# Side-chain replacements in a minibinder against a DUF1617 family protein

The target is a DUF1617 family protein from Carnobacteriaceae, possibly a single domain of it.

Target sequence: MKTIKLKNNEVVPVFNFLQEVELVGQASRGRTKFNKRLEEKNKEFNEDLTEIRKDYFEVDEAGELVLKDNKFQPKEDMTDEQMKELKDRVKELEEEEVEVSFAEYSKKYEALFEALDKLDVPLKGQDAFAYDQLMTAYEENEEEK

Starting binder sequence: SRLEEIAEIIRAIIKAQLDGINPIYLFNAVLDNKELEEEVREMFKEKKEEFRELSGADGQLEFLQEALDQVEEELKEVEEEEQ

A model of the two together, with the target as the first chain:
């Protein structure tokens, strides 16, 4: 197995969790490489989200979403039905799975997940959720070998 | 001023969110910036923890927009008192 599968809405919570966890040596380097891959996936997600928003919000002559007072401007013909459609499309995108490849740095990733498996600090909130999702995804990858 | 500085930081964080950059980088840069007042850094520390617990792109953006609105309202009040 060469990938870990995460939903788009899990990418940032996992990144944020890993950014703050204390790791040494190769585990820390593995975390850095993994988080770089998560950044790439987050960028792709936000590009897709921006394209969805262009169907519902005003776009300028350069093809960019219009902001007034840091808020998107609904198109003139925006309806409650279209707002619901937007929310449904965003939720669907957030729930799509992405694959994070780690074949290039396998020793660093092995060190990372070994350290995470032995993690002995208390977790709560989104960090507990992110840890559980990340370790579940890793364990599923290991079972498919 | 302090309020103007806070507003500029929040605007940068909002721009990062909209550009697909994780806002946590900007929160952390603020917390590490010794040129900022301790009260400002502590305020952003609290905002970072609240932000990290939010889910969904829309909820995160609304949180930041509300924070900016509150600071800009305070700026307007200060400017009116100085007139």
């Amino acid at each position: 197995m060469k990938t870990i599968k995460l939903k788009n809405n899990e990418v940032v919570p996992v990144f944020n969790f890993l950014q703050e966890v204390e790791l040494v040596g190769q585990a820390s380097r593995g975390r850095t490489k993994f988080n770089k891959r998560l950044e790439e996936k987050n960028k792709e997600f936000n590009e897709d989200l921006t394209e969805i928003r262009k169907d519902y919000f005003e776009v300028d002559e350069a093809g960019e979403l219009v902001l007034k007072d840091n808020k998107f401007q609904p198109k003139e013909d925006m309806t409650d039905e279209q707002m619901k459609e937007l929310k449904d499309r965003v939720k669907e995108l957030e729930e799509e799975e992405v694959e994070v490849s780690f074949a290039e740095y396998s020793k660093k990733y092995e060190a990372l997940f070994e350290a995470l498996d032995k993690l002995d600090v208390p977790l709560k909130g989104q960090d507990a959720f992110a840890y559980d999702q990340l370790m579940t995804a890793y364990e599923e990858n290991e079972e498919e070998k | 001023s302090r309020l103007e500085e806070i507003a500029e930081i929040i605007r940068a964080i909002i721009k990062a969110q909209l550009d697909g950059i994780n806002p946590i980088y900007l929160f952390n840069a603020v917390l590490d910036n010794k040129e900022l007042e301790e009260e400002v850094r502590e305020m952003f520390k609290e905002k970072k923890e609240e932000f990290r617990e939010l889910s969904g792109a829309d909820g995160q953006l609304e949180f930041l927009q509300e924070a900016l609105d509150q600071v800009e309202e305070e700026l307007k009040e200060v400017e009116e008192e100085e007139q």

All structures and binding outcomes described here come from computation, and none has been measured.

## L54V+L61R

Once L54V+L61R is introduced, the binder is predicted to hold the target more loosely. The starting design therefore remains the template, the best design so far, on which each candidate is built and against which it is judged. Binder Leu54, in a loop, grazes target Gln126, and Leu61, in helix 4, grazes target Phe72. The candidate cannot be placed reliably on the target, so its contacts are unknown, but a charged arginine may suit that aromatic neighbour poorly.

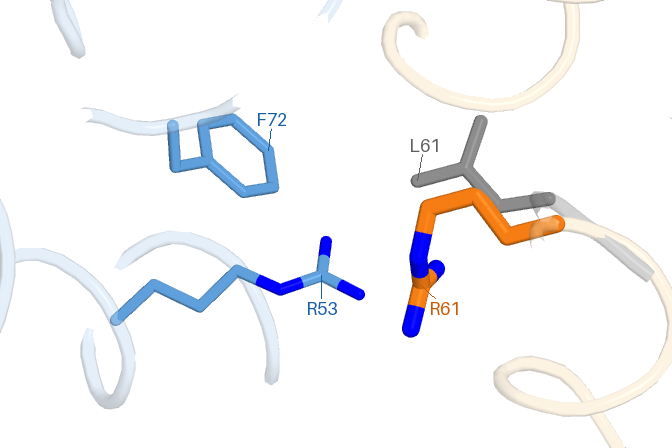
L61R is shown near target Arg53 and Phe72, with the old side chain in gray, the new one in orange and target residues in blue. Here and below, any dashes link polar atoms that lie close in one sampled model; a bond that most other predictions lack is treated as absent in the text.

## E53Q+Q65S

In the event of E53Q+Q65S, predicted affinity decreases. Binder Glu53, in helix 3, rests against target Gln126 and hydrogen-bonds to its backbone, while Gln65, in helix 4, bonds to the backbone of target Asn70. No dependable arrangement emerges for the candidate. Glutamine lacks the glutamate's charge and serine has less reach than glutamine, so either bond could suffer.

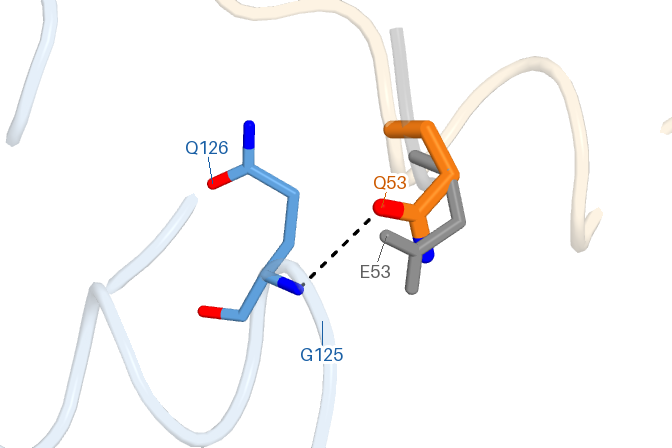
E53Q is shown beside target Gly125 and Gln126.

## I14K+I24W

I14K+I24W renders the modelled binder far less potent at binding. In the template, Ile14 of helix 1 brushes target Asn70, and Ile24 of helix 2 lies against target Phe15. The candidate's position is uncertain. Putting a charge at one site and a bulky ring at the other could disturb either the interface or the binder's own fold.

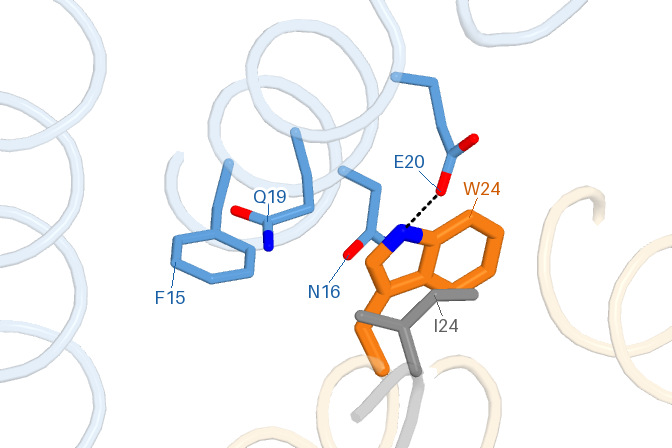
I24W is shown with target Phe15, Asn16, Gln19 and Glu20.

## Y25F+R52P

With Y25F+R52P in place, the binder is expected to bind far more loosely. Binder Tyr25, in helix 2, lies against target Phe15 and Glu39 and hydrogen-bonds to the latter. Binder Arg52, in helix 3, bonds to the backbone of target Asn16 and forms a salt bridge with target Asp127. No reliable complex results. Phenylalanine lacks only the hydroxyl, whereas proline removes the charged side chain and tends to break helices, making it the likelier cause.

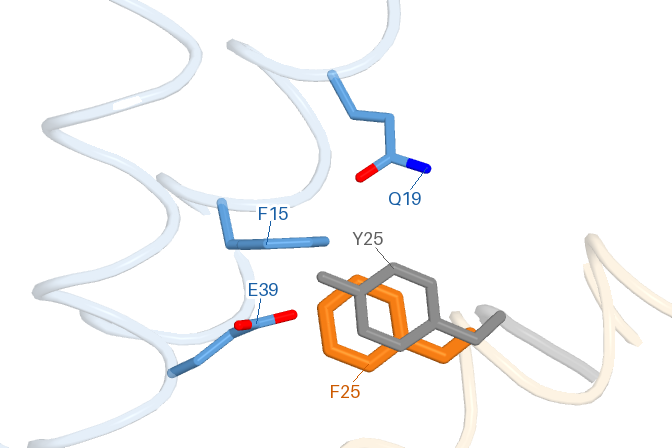
Y25F is shown with target Phe15, Gln19 and Glu39.

## K48Q+R52Q

Given K48Q+R52Q, computed affinity falls. Both positions lie in helix 3, where binder Lys48 pairs with target Glu20 and binder Arg52 with target Asp127. Glutamine can hydrogen-bond but cannot form a salt bridge. Although the candidate's placement is unresolved, the result suggests that this acidic patch favors positive partners.

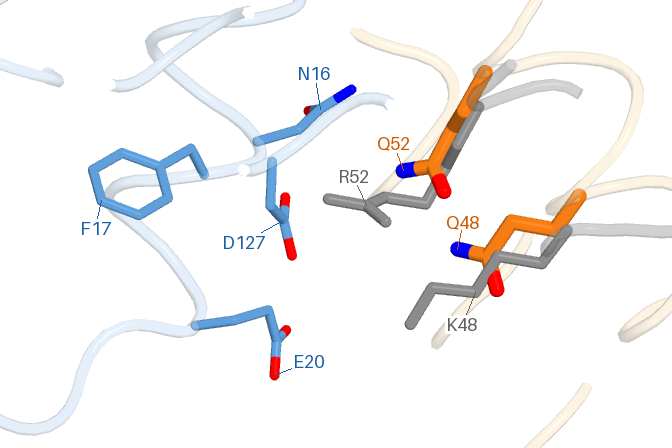
R52Q and K48Q are shown with target Asn16, Phe17, Glu20 and Asp127.

## E53G+D69T

E53G+D69T leaves the binder less potent in the prediction. Glycine removes the side chain with which binder Glu53 engages target Gln126, and it may also loosen helix 3. Binder Asp69, in helix 4, only skims target Lys71, though threonine gives up any charge attraction there. With no trustworthy model of the complex, these effects cannot be separated.

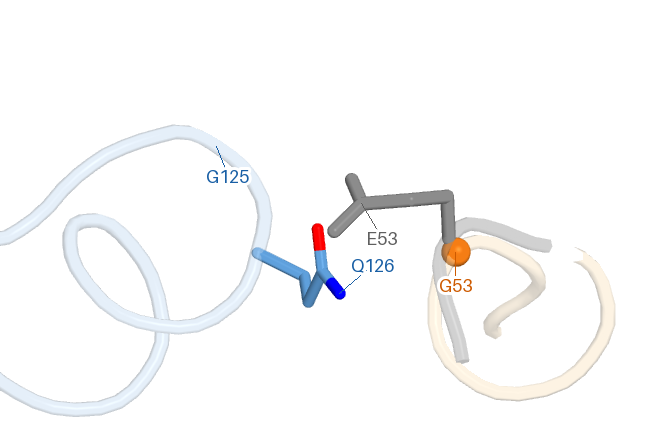
E53G is shown beside target Gly125 and Gln126.

## G20N+I24T

Once G20N+I24T is made, predicted binding is much looser. Binder Gly20 sits in the loop after helix 1, where its backbone hydrogen-bonds to target Asn42. Glycine permits close approach and backbone angles that other residues find costly, so a side chain may be unwelcome here. Threonine also offers target Phe15 less nonpolar surface than binder Ile24 does. Both explanations are inferences, since the candidate finds no clear position.

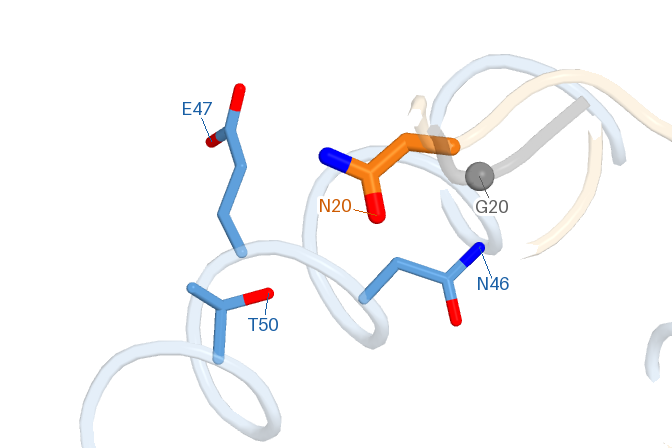
G20N is shown with target Asn46, Glu47 and Thr50.

## G20L+E53D

In the event of G20L+E53D, affinity is expected to drop sharply, and the complex is again poorly defined. Leucine adds bulk where the backbone of binder Gly20 meets target Asn42. Aspartate keeps the charge of binder Glu53 but has less reach toward target Gln126. Large losses now accompany both a polar and a nonpolar residue at position 20, which fits a need for glycine, although neither is tested alone.

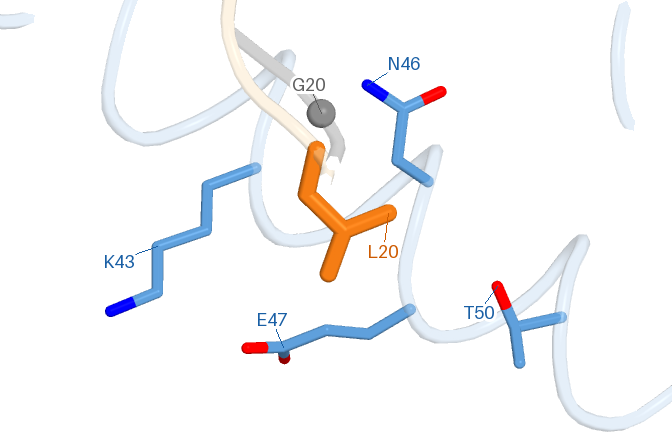
G20L is shown with target Lys43, Asn46, Glu47 and Thr50.

## E53L+S55M

E53L+S55M makes the binder less potent, as modelled. Leucine cannot reproduce the side-chain hydrogen bond from binder Glu53 to the backbone of target Gln126. Methionine enlarges loop residue Ser55, which only grazes that same target residue. The candidate has no settled placement, but added nonpolar surface seems a poor substitute for the polar contact.

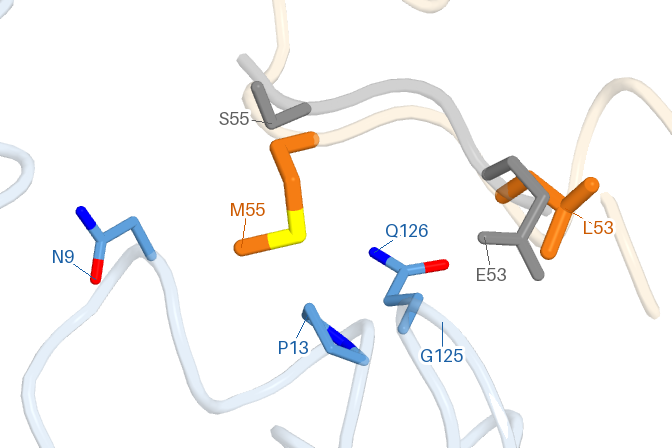
S55M and E53L are shown with target Asn9, Pro13, Gly125 and Gln126.

## R11A+I13A

With R11A+I13A introduced, the binder is predicted to bind more tightly, and this candidate becomes the template. Both positions belong to helix 1, and neither touches the target consistently before or after replacement, so their contacts do not explain the gain. Alanine favors helices and might help this one form or settle against its neighbours.

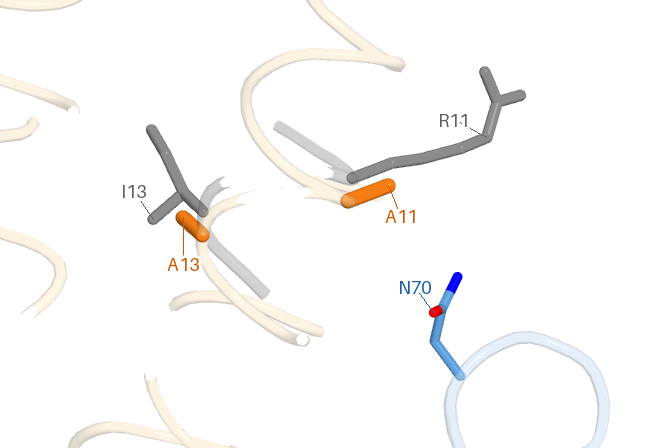
R11A and I13A are shown with target Asn70.

## I24Q+L54Q

Given I24Q+L54Q, predicted affinity decreases steeply. In the new template, binder Ile24 makes only light contact with target Phe15 and Asn16, as does binder Leu54 with target Gln126. No credible complex is obtained for the candidate. Such slight contacts hardly account for the loss, and the two nonpolar side chains may instead support the binder's own shape.

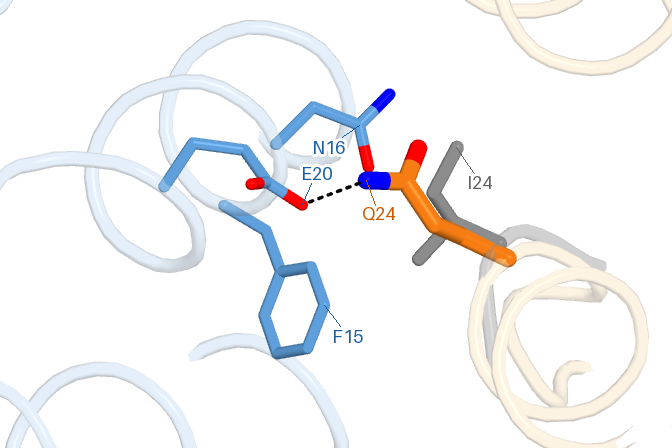
I24Q is shown with target Phe15, Asn16 and Glu20.

## R52E+E53Q

R52E+E53Q renders the binder far less potent by prediction. Glutamate puts a negative charge where binder Arg52 pairs with target Asp127, and it cannot donate arginine's hydrogen bond to the backbone of target Asn16. Glutamine also neutralizes binder Glu53 beside target Gln126. The candidate cannot be positioned with confidence, but repulsion at position 52 would fit a larger loss than that of the candidate with a neutral glutamine there.

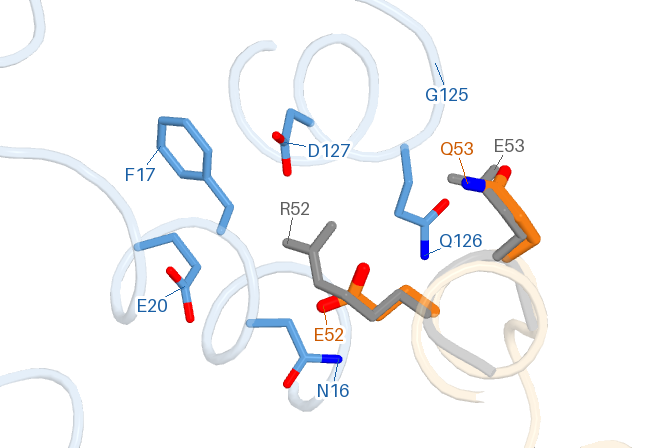
R52E and E53Q are shown with target Asn16, Phe17, Glu20, Gly125, Gln126 and Asp127.

## G56F+A57V

Once G56F+A57V is introduced, the modelled binder holds the target far more loosely. Binder Gly56, in the loop before helix 4, skims target Glu94, whereas phenylalanine lies against both Glu94 and target Asn9. Valine at the start of helix 4 keeps Ala57's contact with target Phe45 and its backbone bond to Glu94, and also reaches target Leu49. Binder Ser55 gains a hydrogen bond to target Gln126.

These added contacts do not explain the loss. Strain from a large residue in the loop, or from a branched one at the start of the helix, may outweigh them.

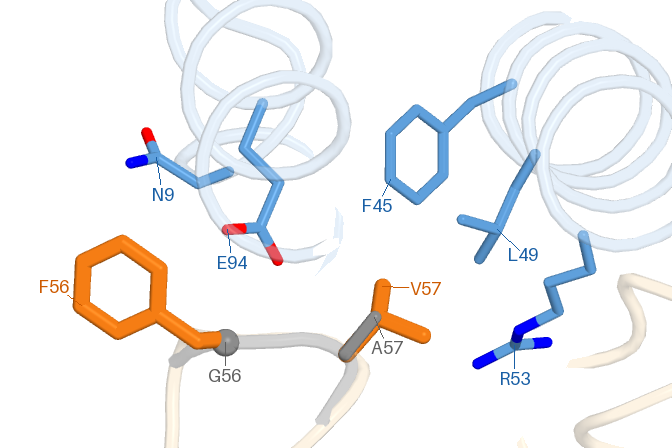
A57V and G56F are shown with target Asn9, Phe45, Leu49, Arg53 and Glu94.

## I14H+D58Q

In the event of I14H+D58Q, computed affinity declines. Binder Ile14 sits against target Asn70 in this template, whereas histidine only brushes Asn70 and target Leu67. In helix 4, glutamine reduces the salt bridge between binder Asp58 and target Arg53 to a hydrogen bond.

Elsewhere, binder Leu18 loses contact with target Leu67, and Ala57 loses its backbone bond to target Glu94. New hydrogen bonds from binder Asp69 and Glu72 to target Asn70 apparently do not make up for the lost packing and charge pairing.

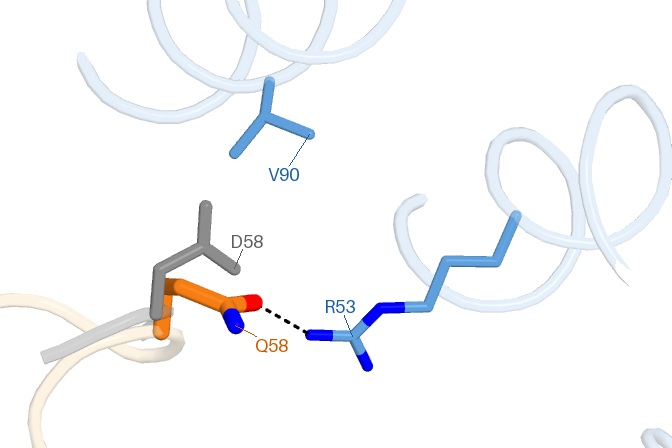
D58Q is shown with target Arg53 and Val90.

## L18I+E72K

L18I+E72K renders the binder more potent in the prediction, and both replacements join the template. Isoleucine at position 18, in helix 1, meets target Leu67 and Phe72 just as leucine does. Binder Glu72, in helix 4, has no persistent partner, while lysine lightly contacts target Asp69 and Asn70. A better fit on the nonpolar patch or a more suitable charge near target Asp69 could each account for the gain.

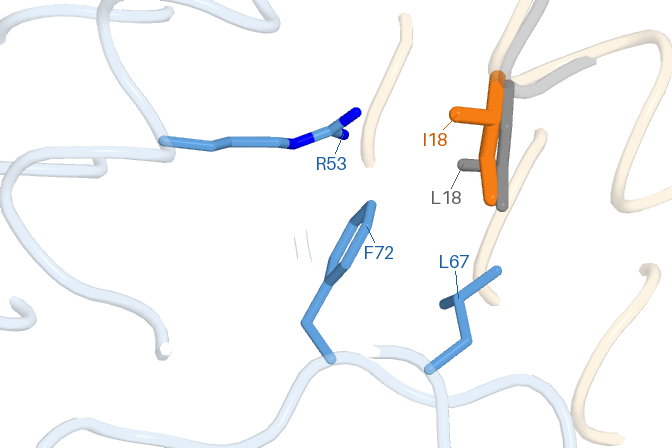
L18I is shown with target Arg53, Leu67 and Phe72.

## K15S+L54R

With K15S+L54R in place, the binder is expected to bind more loosely. Binder Lys15, in helix 1, grazes target Asn70 and binder Leu54 grazes target Gln126, but neither new residue keeps a steady contact. Binder Arg52 and Glu53 also lose their hydrogen bonds to the backbones of target Asn16 and Gln126, respectively. Their closeness to position 54 suggests that its leucine helps hold them in place, consistent with the earlier losses involving valine and glutamine there.

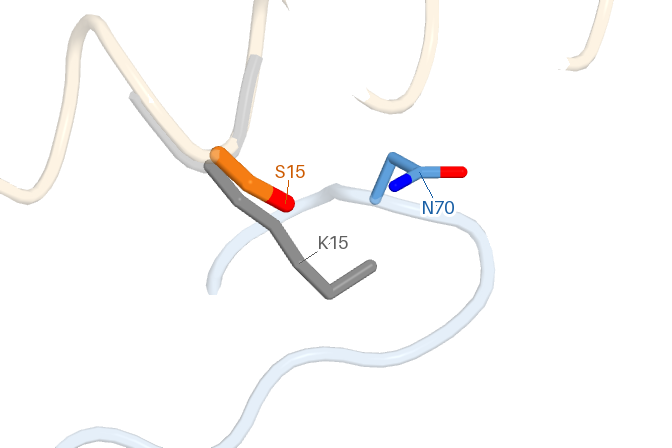
K15S is shown near target Asn70.

## I24F+G56S

Given I24F+G56S, predicted affinity goes down. Where binder Ile24 brushes target Phe15 and Asn16, phenylalanine presses against target Asn16, Gln19 and Glu20. Serine at position 56 skims target Glu94 much as glycine does. Binder Glu53 gains a bond from its backbone to target Gln126, while binder Arg52 stops lying against target Asn16. The ring may be intruding on a polar patch better served by the arginine, though the loss of the loop glycine could also matter.

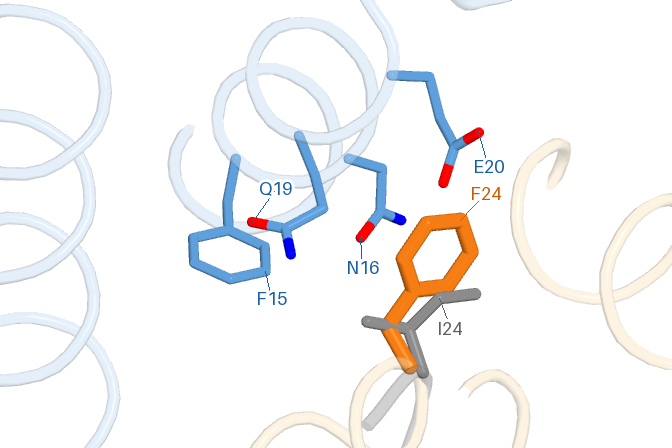
I24F is shown with target Phe15, Asn16, Gln19 and Glu20.

## I10L+Y25L

I10L+Y25L makes the modelled binder more potent, and the candidate becomes the template. Position 10, in helix 1, has no lasting target contact with either residue. Leucine at position 25 keeps the contact with target Phe15 but gives up the tyrosine's packing and hydrogen bond with target Glu39. That bond thus appears dispensable, which supports suspecting the proline in Y25F+R52P. The contacts do not reveal the source of the gain, although leucine's preference for helices could help at either site.

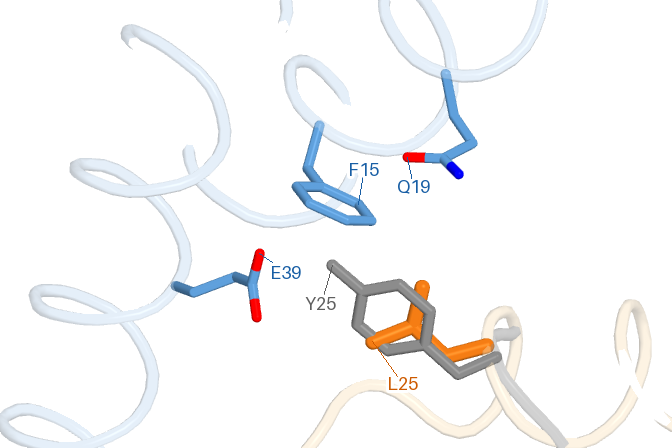
Y25L is shown with target Phe15, Gln19 and Glu39.

## N22L+E53D

Once N22L+E53D is made, the binder is predicted to bind more loosely, so the template is retained. Binder Asn22, in the loop before helix 2, hydrogen-bonds to target Asn16. Leucine trades this bond for contact with target Val12, Phe15 and Glu39, and binder Ile24 settles against target Phe15, Asn16 and Glu20. The shorter aspartate at position 53 loses the bond to the backbone of target Gln126 and only just reaches that residue. The extra packing seems not to repay the lost hydrogen bonds.

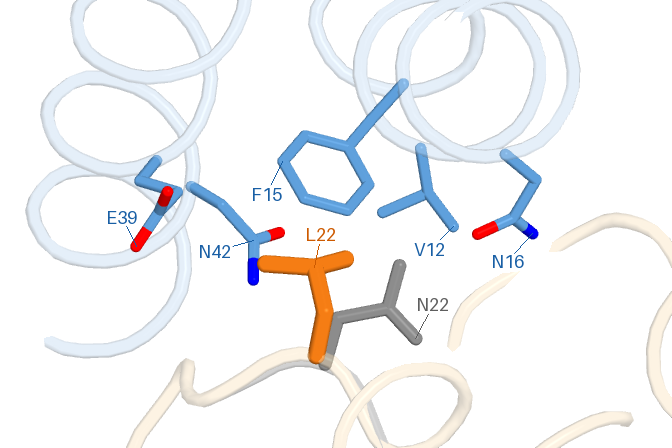
N22L is shown with target Val12, Phe15, Asn16, Glu39 and Asn42.

## The final design

The best design overall carries I10L+R11A+I13A+L18I+Y25L+E72K. It is predicted to bind far better than the starting design, and its interface is modelled with confidence.

Final binder sequence: SRLEEIAEILAAAIKAQIDGINPILLFNAVLDNKELEEEVREMFKEKKEEFRELSGADGQLEFLQEALDQVKEELKEVEEEEQ

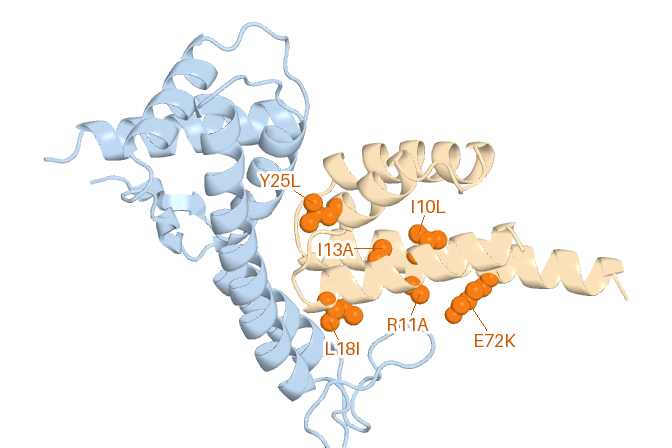
The final complex is shown with the target in pale blue, the binder in pale orange and the side chains that differ from the start as orange spheres.

## What the target wants from a binder

Because the replacements come in pairs, preferences at single positions remain inferences. The predictions favor keeping the polar contacts of helix 3: positive binder Lys48 and Arg52 for target Glu20 and Asp127, and a full-length glutamate at 53 for the backbone of target Gln126. They also favor binder Asp58 opposite target Arg53, Asn22 bonded to target Asn16, and Gln65 reaching the backbone of target Asn70. In the final model, binder Asp69 forms a further salt bridge with target Lys71.

Medium-sized aliphatic residues appear to suit the packing sites. Binder Ile18 meets target Leu67 and Phe72, Leu25 meets target Phe15, and Ile14 and Leu68 flank target Asn70. Binder Ile24 and Leu54 seem worth keeping despite their modest packing against the target. Small residues are favored at Gly20 and Ala57, whose backbones bond to target Asn42 and Glu94, and at Gly56 in the loop leading to helix 4.

The predictions disfavor removing or reversing the paired charges, putting proline in helix 3, enlarging the loop glycines, placing aromatic or polar residues at position 24, and trading hydrogen bonds for extra nonpolar contact. The computed gains come with modest changes at the packing sites and with replacements at positions that have little or no contact with the target.